# Fitting a helical minibinder to the surface of TsaE

The surface this binder covers has an exposed tryptophan, a methionine and nearby prolines at one end, a mix of aromatic rings and glutamates in the middle, and a short acidic helix leading to the other end. It belongs to TsaE, a tRNA threonylcarbamoyladenosine biosynthesis protein from Bacteroidota. The binder, 81 residues long, lies across it as two helices joined by a loop. All structures and binding effects here are computed estimates that only experiments could confirm.

Target sequence: MKALLYLSGMEMEFDLAGLDAIAQSLWQQYSHKSVWAFYAPMGSGKTTLIAALCRVIGCQDAVSSPTFSIINEYLLQNGSSLYHMDWYRLKGVEDAIEAGVQDLLERKNALVFIEWPELAEDLLNNEVLRIHLEWRGPETRYIKVS

Starting binder sequence: GLREEYRRVLEERSAFLAEFSAFYADMERFYLRVQGTGRESEPASQREAERYRQEYAARLERLFRYAARLRELRRRIAAEQ

Modelled complex:
């Protein structure tokens, strides 16, 4: 019986005051995932969550090597890199290809955070960690991970 | 064939993305307004936020269906080689 596997993903309401604890739990549970896609409309707390994740992971100063102004590189304390992409200005898959997005998605030993994955969703496979963050009130948020 | 269907689905997804972008901009304006006026706790604001959540989820599900179809078509096209 594999019923417990359907409940393995994080799904809960939480207070913004607990955001750092959420970030710690996400990293502890999903650090094996190399690509993280954030489905998080404005007002959901996405920027604060990503900042908390960077603190947990140990992000250092930006190295900043933009290919098309949509890819930012940050050094991690362990010497590897986090690539933070914001796909907000993409018009489609063609823009992502011109920016070199596919190479990063396929690169071994790269950690990748994607904001606005909606704009080129068909580049993402089933191994991507999908984080949904929603506003539920002034201090309450909802997170679902799959 | 498969390449013609792939191109058709891409065009449909492109049209849907334009509509999704307009909806998303409307949703962003809503959140900026309630935050800017301090009305986040009002029941009317919470009802409107719930409507936006439901509409966003429905559009995102459509987007996932387009993405799944495009991935399948790419796989099948590659298999013909």
């Amino acid at each position: 019986m594999k019923a417990l596997l359907y409940l393995s993903g994080m799904e809960m309401e939480f207070d913004l005051a607990g955001l750092d604890a959420i970030a710690q739990s996400l990293w502890q549970q999903y650090s094996h995932k190399s690509v993280w896609a954030f489905y998080a409309p404005m007002g959901s707390g996405k920027t604060t969550l990503i900042a908390a994740l960077c603190r947990v992971i140990g992000c250092q100063d930006a190295v900043s090597s933009p290919t098309f102004s949509i890819i930012n590189e940050y050094l991690l304390q362990n010497g590897s890199s986090l690539y933070h992409m914001d796909w907000y200005r993409l018009k489609g898959v063609e823009d992502a290809i011109e920016a070199g997005v596919q190479d990063l998605l396929e690169r071994k030993n790269a950690l990748v955070f994607i904001e606005w994955p909606e704009l080129a969703e068909d580049l993402l496979n089933n191994e991507v960690l999908r984080i949904h963050l929603e506003w539920r009130g002034p201090e309450t948020r909802y997170i679902k991970v799959s | 064939g498969l390449r013609e269907e792939y191109r058709r689905v891409l065009e449909e997804r492109s049209a849907f993305l334009a509509e999704f972008s307009a909806f998303y901009a409307d949703m962003e304006r809503f959140y900026l307004r309630v935050q800017g006026t301090g009305r986040e706790s009002e029941p009317a604001s919470q009802r409107e936020a719930e409507r936006y959540r439901q509409e966003y989820a429905a559009r995102l599900e459509r987007l996932f269906r387009y993405a799944a179809r495009l991935r399948e078509l790419r796989r099948r096209i590659a298999a013909e080689q």

Each design makes one or two swaps in the working design, meaning the best binder so far, and is compared with it.

## Contacts along the two helices

What happens with L17I in the first helix and R53I in the second?

Result: The pair is predicted to be harmful. Binder Ile17 rests on target Leu119, as the leucine does. Binder Arg53 lies against target Glu134 and Arg136 and hydrogen-bonds to the Trp135 backbone, whereas Ile53 only packs against Trp135. Removing a positive charge near Arg136 might seem attractive, but a hydrogen bond goes with it, and either swap could be responsible.

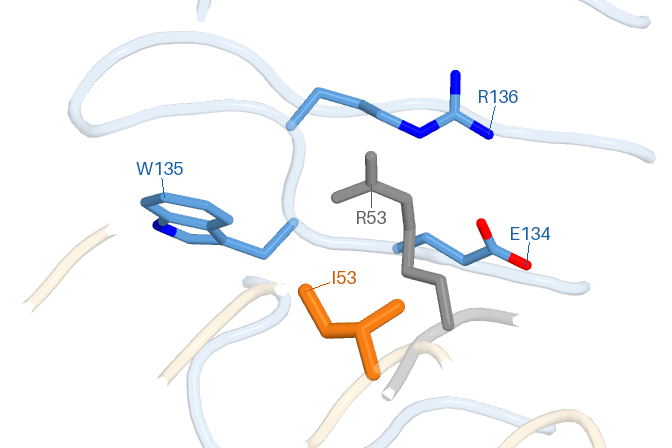
R53I beside target Glu134, Trp135 and Arg136, with the old side chain in gray, the new one in orange and target residues in blue. Dashes in these pictures mark polar contacts in a single prediction; the text goes by what most predictions agree on, which may be fewer bonds.

How do F64L and R74Q, both in the second helix, fare together?

Result: This design is predicted to bind worse. In the working design, Phe64 sits against target Tyr39 and Glu121, while Arg74 holds target Asp122 through a salt bridge and a backbone hydrogen bond. The swaps remove a ring and a complementary charge, but the new complex is too uncertain to show which matters.

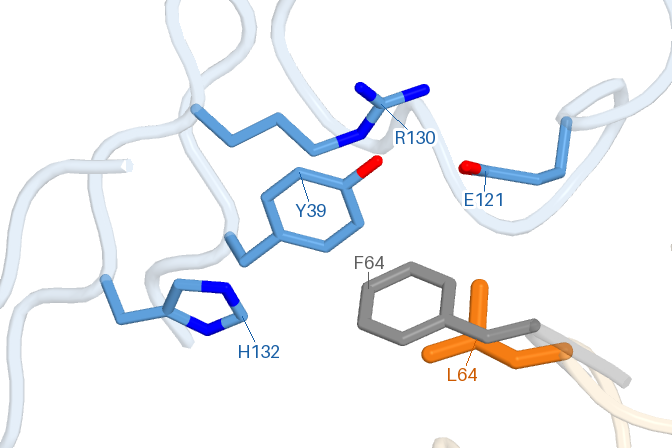
F64L near target Tyr39, Glu121 and His132.

What does L17I do by itself?

Result: The predicted effect is negative. Binder Leu17 touches target Leu119, and the isoleucine version cannot be placed reliably on the target. Isoleucine branches close to the backbone and suits helices less well than leucine, which may contribute in both designs that carry it.

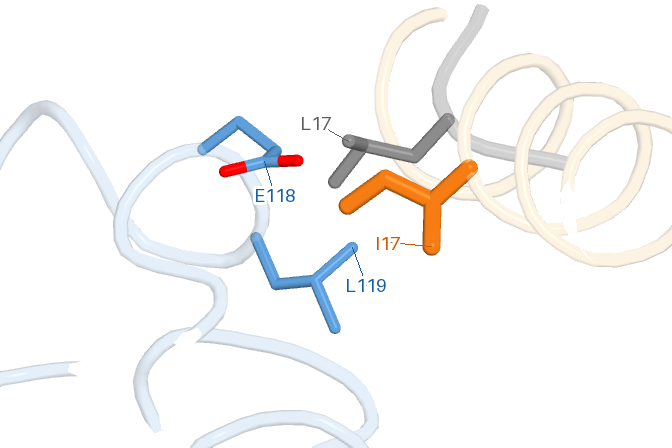
L17I next to target Glu118 and Leu119.

What about L32A, late in the first helix, with R53E?

Result: The combination is expected to reduce affinity. Alanine shortens a side chain that meets target Met42. Glutamate at binder position 53 could attract target Arg136, but could also repel target Glu134. With no trustworthy model of the complex, these remain possibilities.

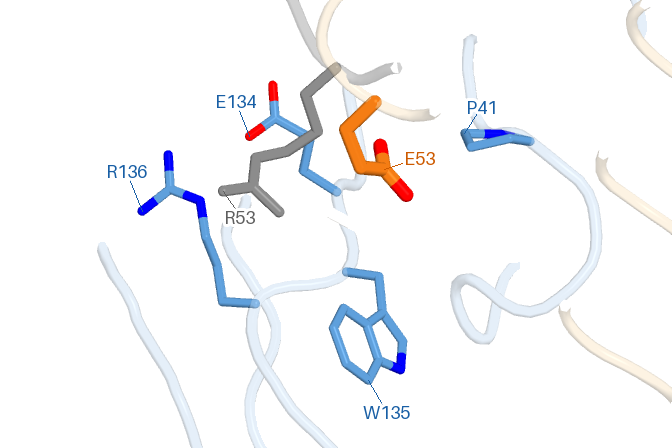
R53E among target Glu134, Trp135 and Arg136.

## The exposed tryptophan and the acidic helix

And if L32A is paired with Q46L, early in the second helix?

Result: This design is predicted to bind better, and it becomes the working design. Binder Gln46 only grazes target Trp135 and Pro138, while Leu46 settles against the tryptophan, whose broad ring suits a nonpolar partner. Binder Ala32 gives up the contact with target Met42. The new leucine packing is a plausible source of the gain, although neither swap is tested alone.

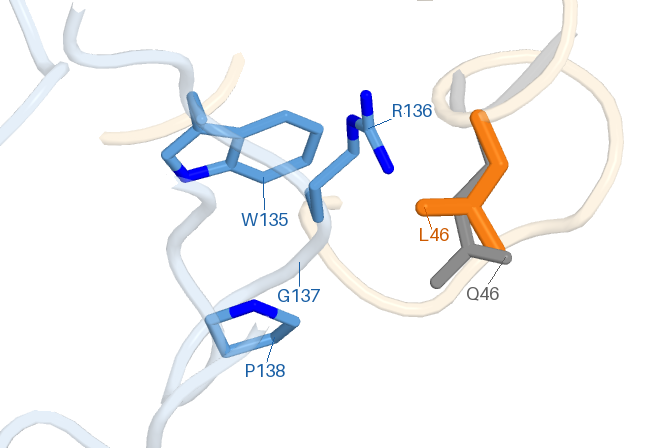
Q46L beside target Trp135 and Pro138.

What comes of adding a hydroxyl to the first helix with F20Y?

Result: The swap is predicted to be helpful and is carried forward. Binder Phe20 lies against target Glu118. Tyr20 keeps that contact, adds a hydrogen bond to the same glutamate, and reaches target Trp116 and Leu119. Nearby, binder Tyr56 moves its hydrogen bond from target Glu118 to the backbone of target Ala40. A ring with a polar tip appears well matched to a site that mixes nonpolar surface with a carboxylate.

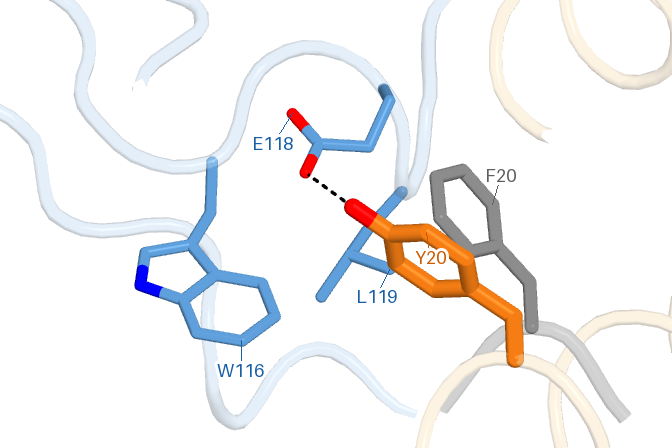
F20Y with target Trp116, Glu118 and Leu119.

How does another tyrosine, L70Y, fare late in the second helix?

Result: Here the predicted effect is negative. Both leucine and tyrosine lean on target Asp122, and the hydroxyl gains no hydrogen bond with the target. Other contacts shift: binder Leu63 picks up target Glu121, but binder Ala67 leaves target Asp122 and binder Tyr20 leaves target Leu119. The larger ring may be nudging the helices out of their earlier fit.

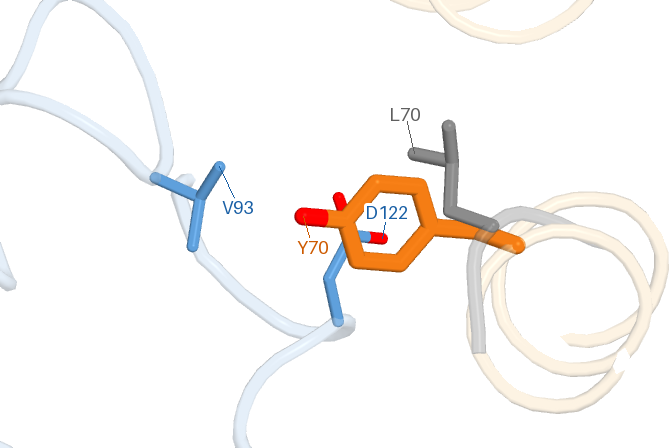
L70Y near target Val93 and Asp122.

What does Q35F do at the end of the first helix?

Result: It is expected to enhance affinity, so Phe35 joins the working design. Binder Gln35 only brushes target Gly43, Trp135 and Arg141, whereas phenylalanine packs against Met42, Gly43 and Trp135. Glycine leaves its backbone open to a flat ring, and covering this largely nonpolar patch probably explains the gain. It comes even though binder Tyr24 loses hydrogen bonds to the target backbone at Ala40 and Met42.

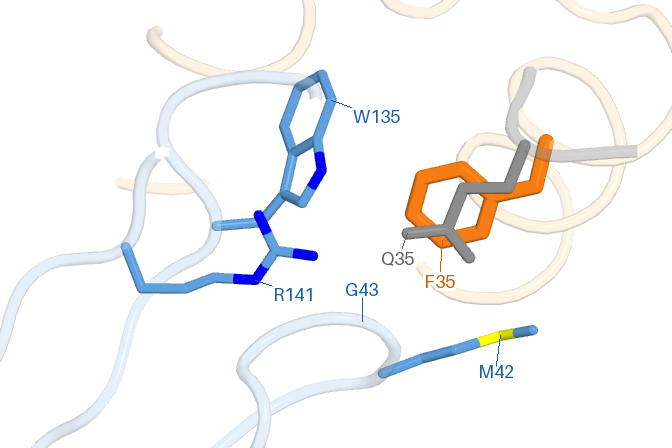
Q35F among target Met42, Gly43, Trp135 and Arg141.

What follows from reversing a charge in the second helix with R71E?

Result: The reversal is predicted to be harmful. Binder Arg71 hydrogen-bonds to the backbone of target Glu121 and Leu124 and rests on Asp122, while Glu71 makes no lasting contact. A glutamate side chain cannot donate hydrogen bonds to backbone carbonyls, and this acidic stretch probably repels it as well.

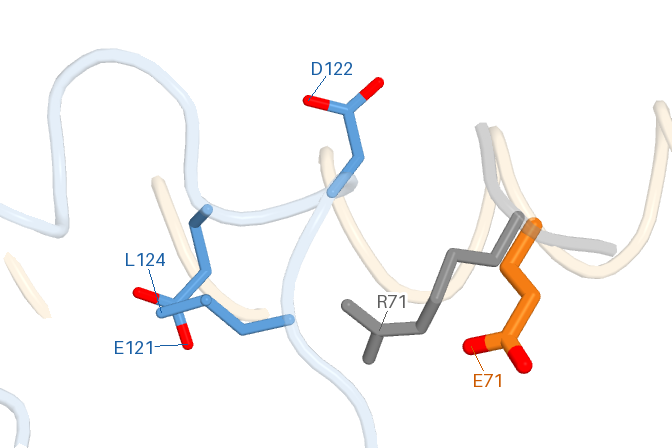
R71E beside target Glu121, Asp122 and Leu124.

How about a larger side chain in the second helix, through A49L?

Result: The design is predicted to bind worse. Binder Ala49 already touches target Trp135, and leucine finds no additional partner. Meanwhile, binder Tyr31, Phe35 and Glu40 lose contact with target Trp135, Met42 and Pro138, respectively. The extra bulk seems to crowd the side chains gathered around the tryptophan.

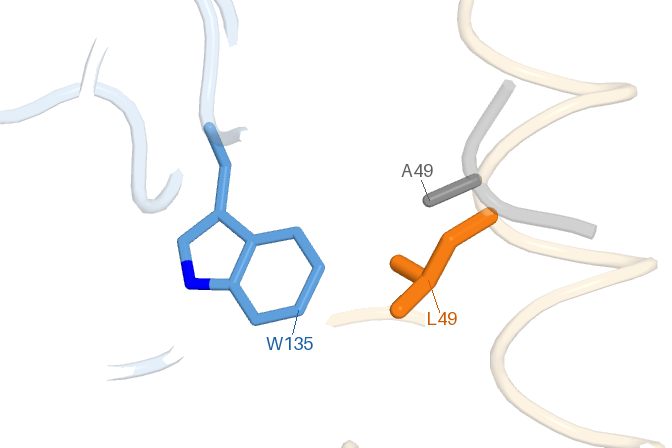
A49L against target Trp135.

## The middle of the interface and its flanks

What if tyrosine and leucine trade places across the helices, with Y24L and L60Y?

Result: The predicted effect is strongly negative. Binder Tyr24 covers target Pro41 and Trp116, while Leu24 keeps Trp116 but exchanges Pro41 for target Tyr88. Binder Tyr60 retains the leucine's contacts with target Tyr39 and Glu118 and adds His132, yet binder Phe64 comes away from Tyr39. Lost ring packing on the proline and crowding near position 60 are both possible causes.

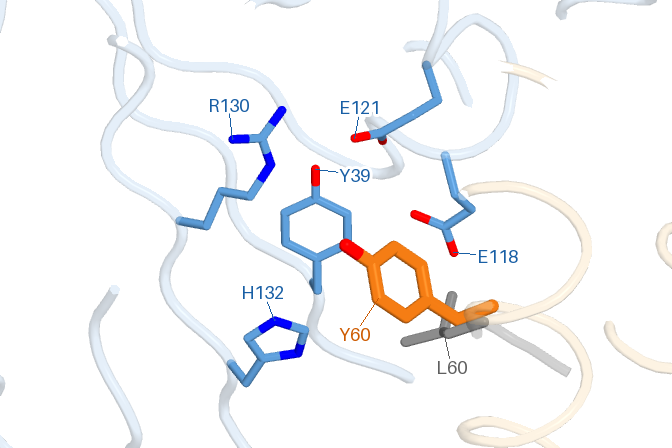
L60Y near target Tyr39, Glu118 and His132.

How do E28R in the first helix and A67F in the second work out?

Result: Together they are expected to reduce affinity sharply. Binder Glu28 lies on target Met42, and binder Ala67 fits against target Glu121 and Asp122. A phenyl ring may be too large for the alanine's space, but no dependable binding arrangement emerges, and the charge reversal could also contribute.

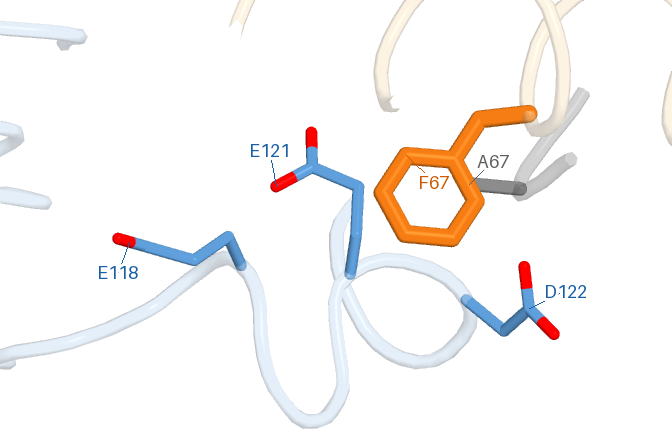
A67F beside target Glu118, Glu121 and Asp122.

What is the effect of combining Y20S with R71L?

Result: This pair is predicted to be harmful. Binder Ser20 has no stable hold on the target, giving up the tyrosine's hydrogen bond to target Glu118 and its packing on Glu118 and Leu119. Binder Leu71 still touches target Asp122 but cannot make the arginine's hydrogen bonds to the target backbone. Both losses could plausibly count.

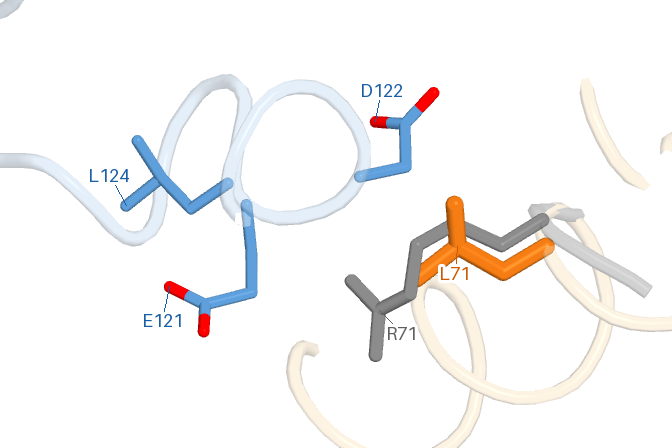
R71L with target Glu121, Asp122 and Leu124.

What happens when E40Y, in the connecting loop, accompanies L70S?

Result: The design is predicted to bind far worse. Binder Tyr40 meets target Trp135 and Pro138, just as the glutamate does. Binder Ser70 stays on target Asp122 and even adds a hydrogen bond to it. The contacts do not explain so large a drop.

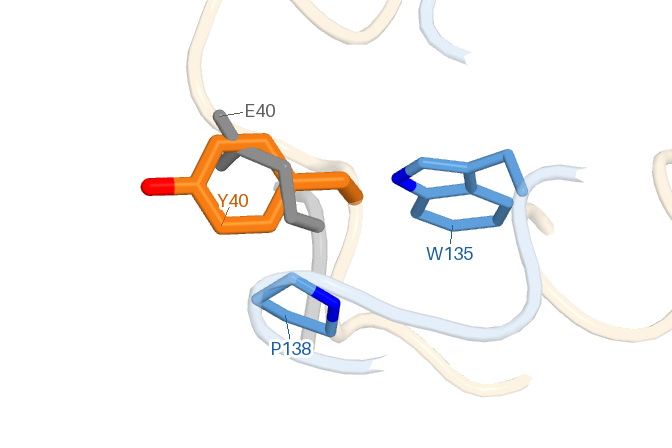
E40Y next to target Trp135 and Pro138.

How does a positive charge fare midway along the second helix, with L63K?

Result: The swap is predicted to be very harmful. Binder Leu63 packs against target Glu118, so lysine might look like a natural salt-bridge partner, yet this binder finds no well-defined position on the target. Glutamate also has a nonpolar stem, and the leucine may be covering it in a spot too enclosed for a charged group.

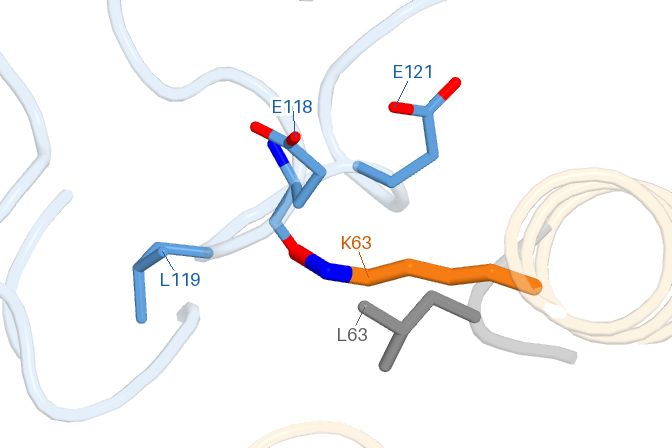
L63K near target Glu118, Leu119 and Glu121.

## The two ends of the interface

What do two aromatic swaps, F35Y and L60F, do together?

Result: They are expected to reduce affinity greatly. In the working design, Phe35 covers target Met42, Gly43 and Trp135, and Leu60 sits on target Tyr39 and Glu118. The altered complex is too uncertain for its contacts to be read. Both designs with a ring at position 60 fare very poorly, suggesting limited room there, though each carries a second swap.

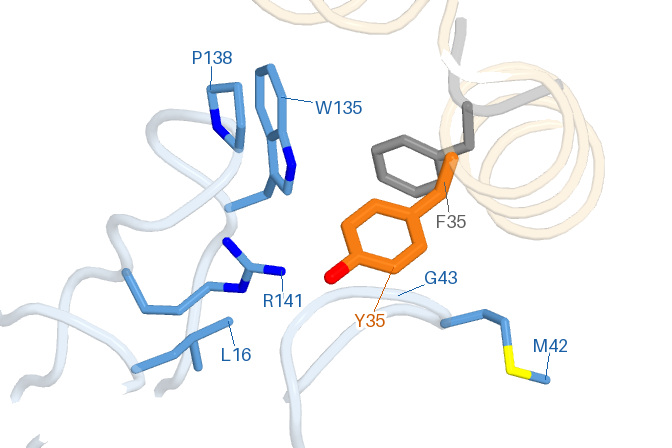
F35Y among target Met42, Gly43 and Trp135.

What about E40K, a charge reversal in the loop?

Result: Its predicted effect is negative. Lysine touches target Trp135 and Pro138 as glutamate does, while binder Phe35 slips off target Met42. That slip appears in many of these designs, so the contacts give no clear reason for preferring glutamate.

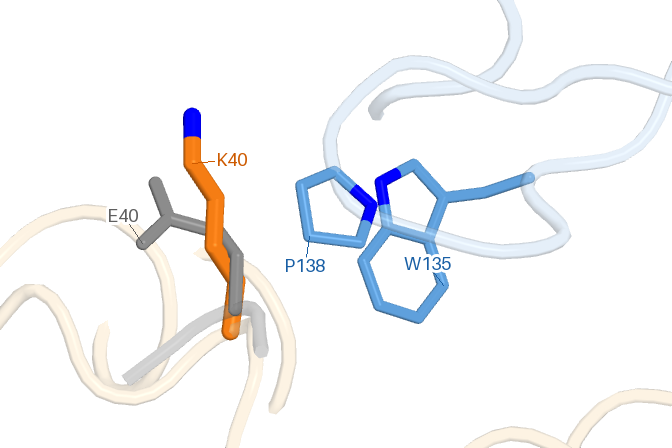
E40K beside target Trp135 and Pro138.

How does F35Y fare alongside M27L, also in the first helix?

Result: This design is predicted to bind worse. Binder Met27 rests on target Pro41, which the shorter, branched leucine hardly reaches. Binder Tyr35 hydrogen-bonds to target Trp135 but loses the phenylalanine's packing on target Met42, Gly43 and Trp135. The hydrogen bond may be poor compensation for looser packing at both positions.

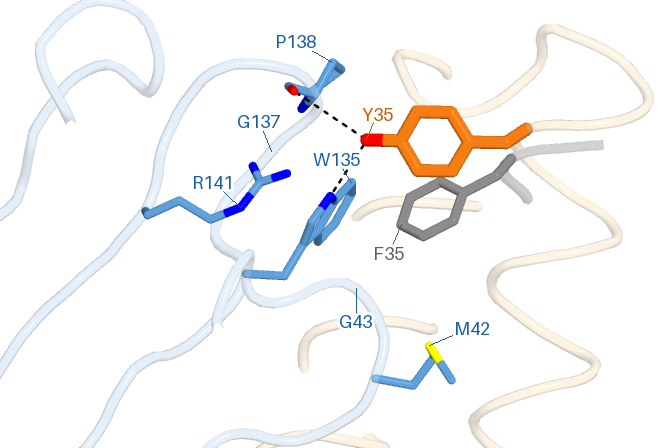
F35Y with target Met42, Gly43, Trp135 and Pro138.

What does a neutral, polar side chain do in R71Q?

Result: The swap is predicted to be harmless, with about the same binding, and the working design keeps Arg71. Binder Gln71 hydrogen-bonds to the backbone of target Asp122 and Leu124, where arginine uses Glu121 and Leu124, and both lie against Asp122. Taken with the glutamate and leucine designs, this suggests that donating hydrogen bonds matters more here than carrying a positive charge.

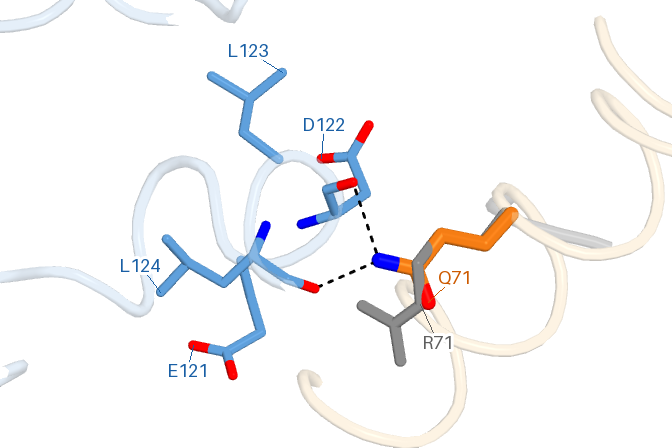
R71Q near target Glu121, Asp122, Leu123 and Leu124.

## The interface as a whole

The best design carries F20Y, L32A, Q35F and Q46L. It is predicted to bind far better than the starting binder, and its interface is modelled with confidence.

Final binder sequence: GLREEYRRVLEERSAFLAEYSAFYADMERFYARVFGTGRESEPASLREAERYRQEYAARLERLFRYAARLRELRRRIAAEQ

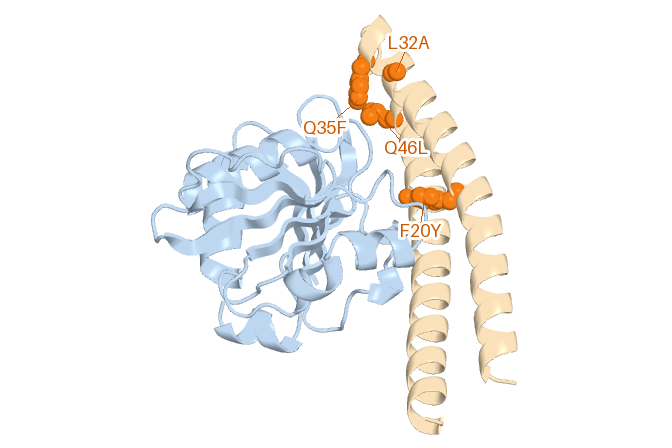
The whole final complex, with the target in pale blue, the binder in pale orange and the side chains that differ from the start as orange spheres.

Around target Trp135 and Met42, the predictions favor close nonpolar packing. That means phenylalanine at binder position 35, a small alanine at 49 and probably leucine at 46, whose benefit is seen only together with L32A. Binder Tyr31 and Glu40 complete this cluster.

In the middle, they favor tyrosine at binder position 20, where it both packs against and hydrogen-bonds to target Glu118. Binder Tyr24, Met27 and Tyr56 cover target Pro41, while binder Leu60, Leu63 and Phe64 cover the area around target Tyr39 and Glu118. Leucine is also preferred to isoleucine at position 17.

At the acidic end, the favored design keeps salt bridges from binder Arg13 and Arg74 to target Asp122, with alanine at 67 and leucine at 70 packed alongside. Position 71 calls for a side chain that can donate hydrogen bonds to the target backbone, either arginine or glutamine.

The clearest things to avoid are lysine at binder positions 63 and 40, glutamate at 71, and extra bulk at 49 or 70. Rings at 60 and 67 also look unfavorable, though that evidence comes only from paired swaps. Overall, the predictions favor adding packing where the binder only skims the target, while preserving the size and character of side chains that already fit closely.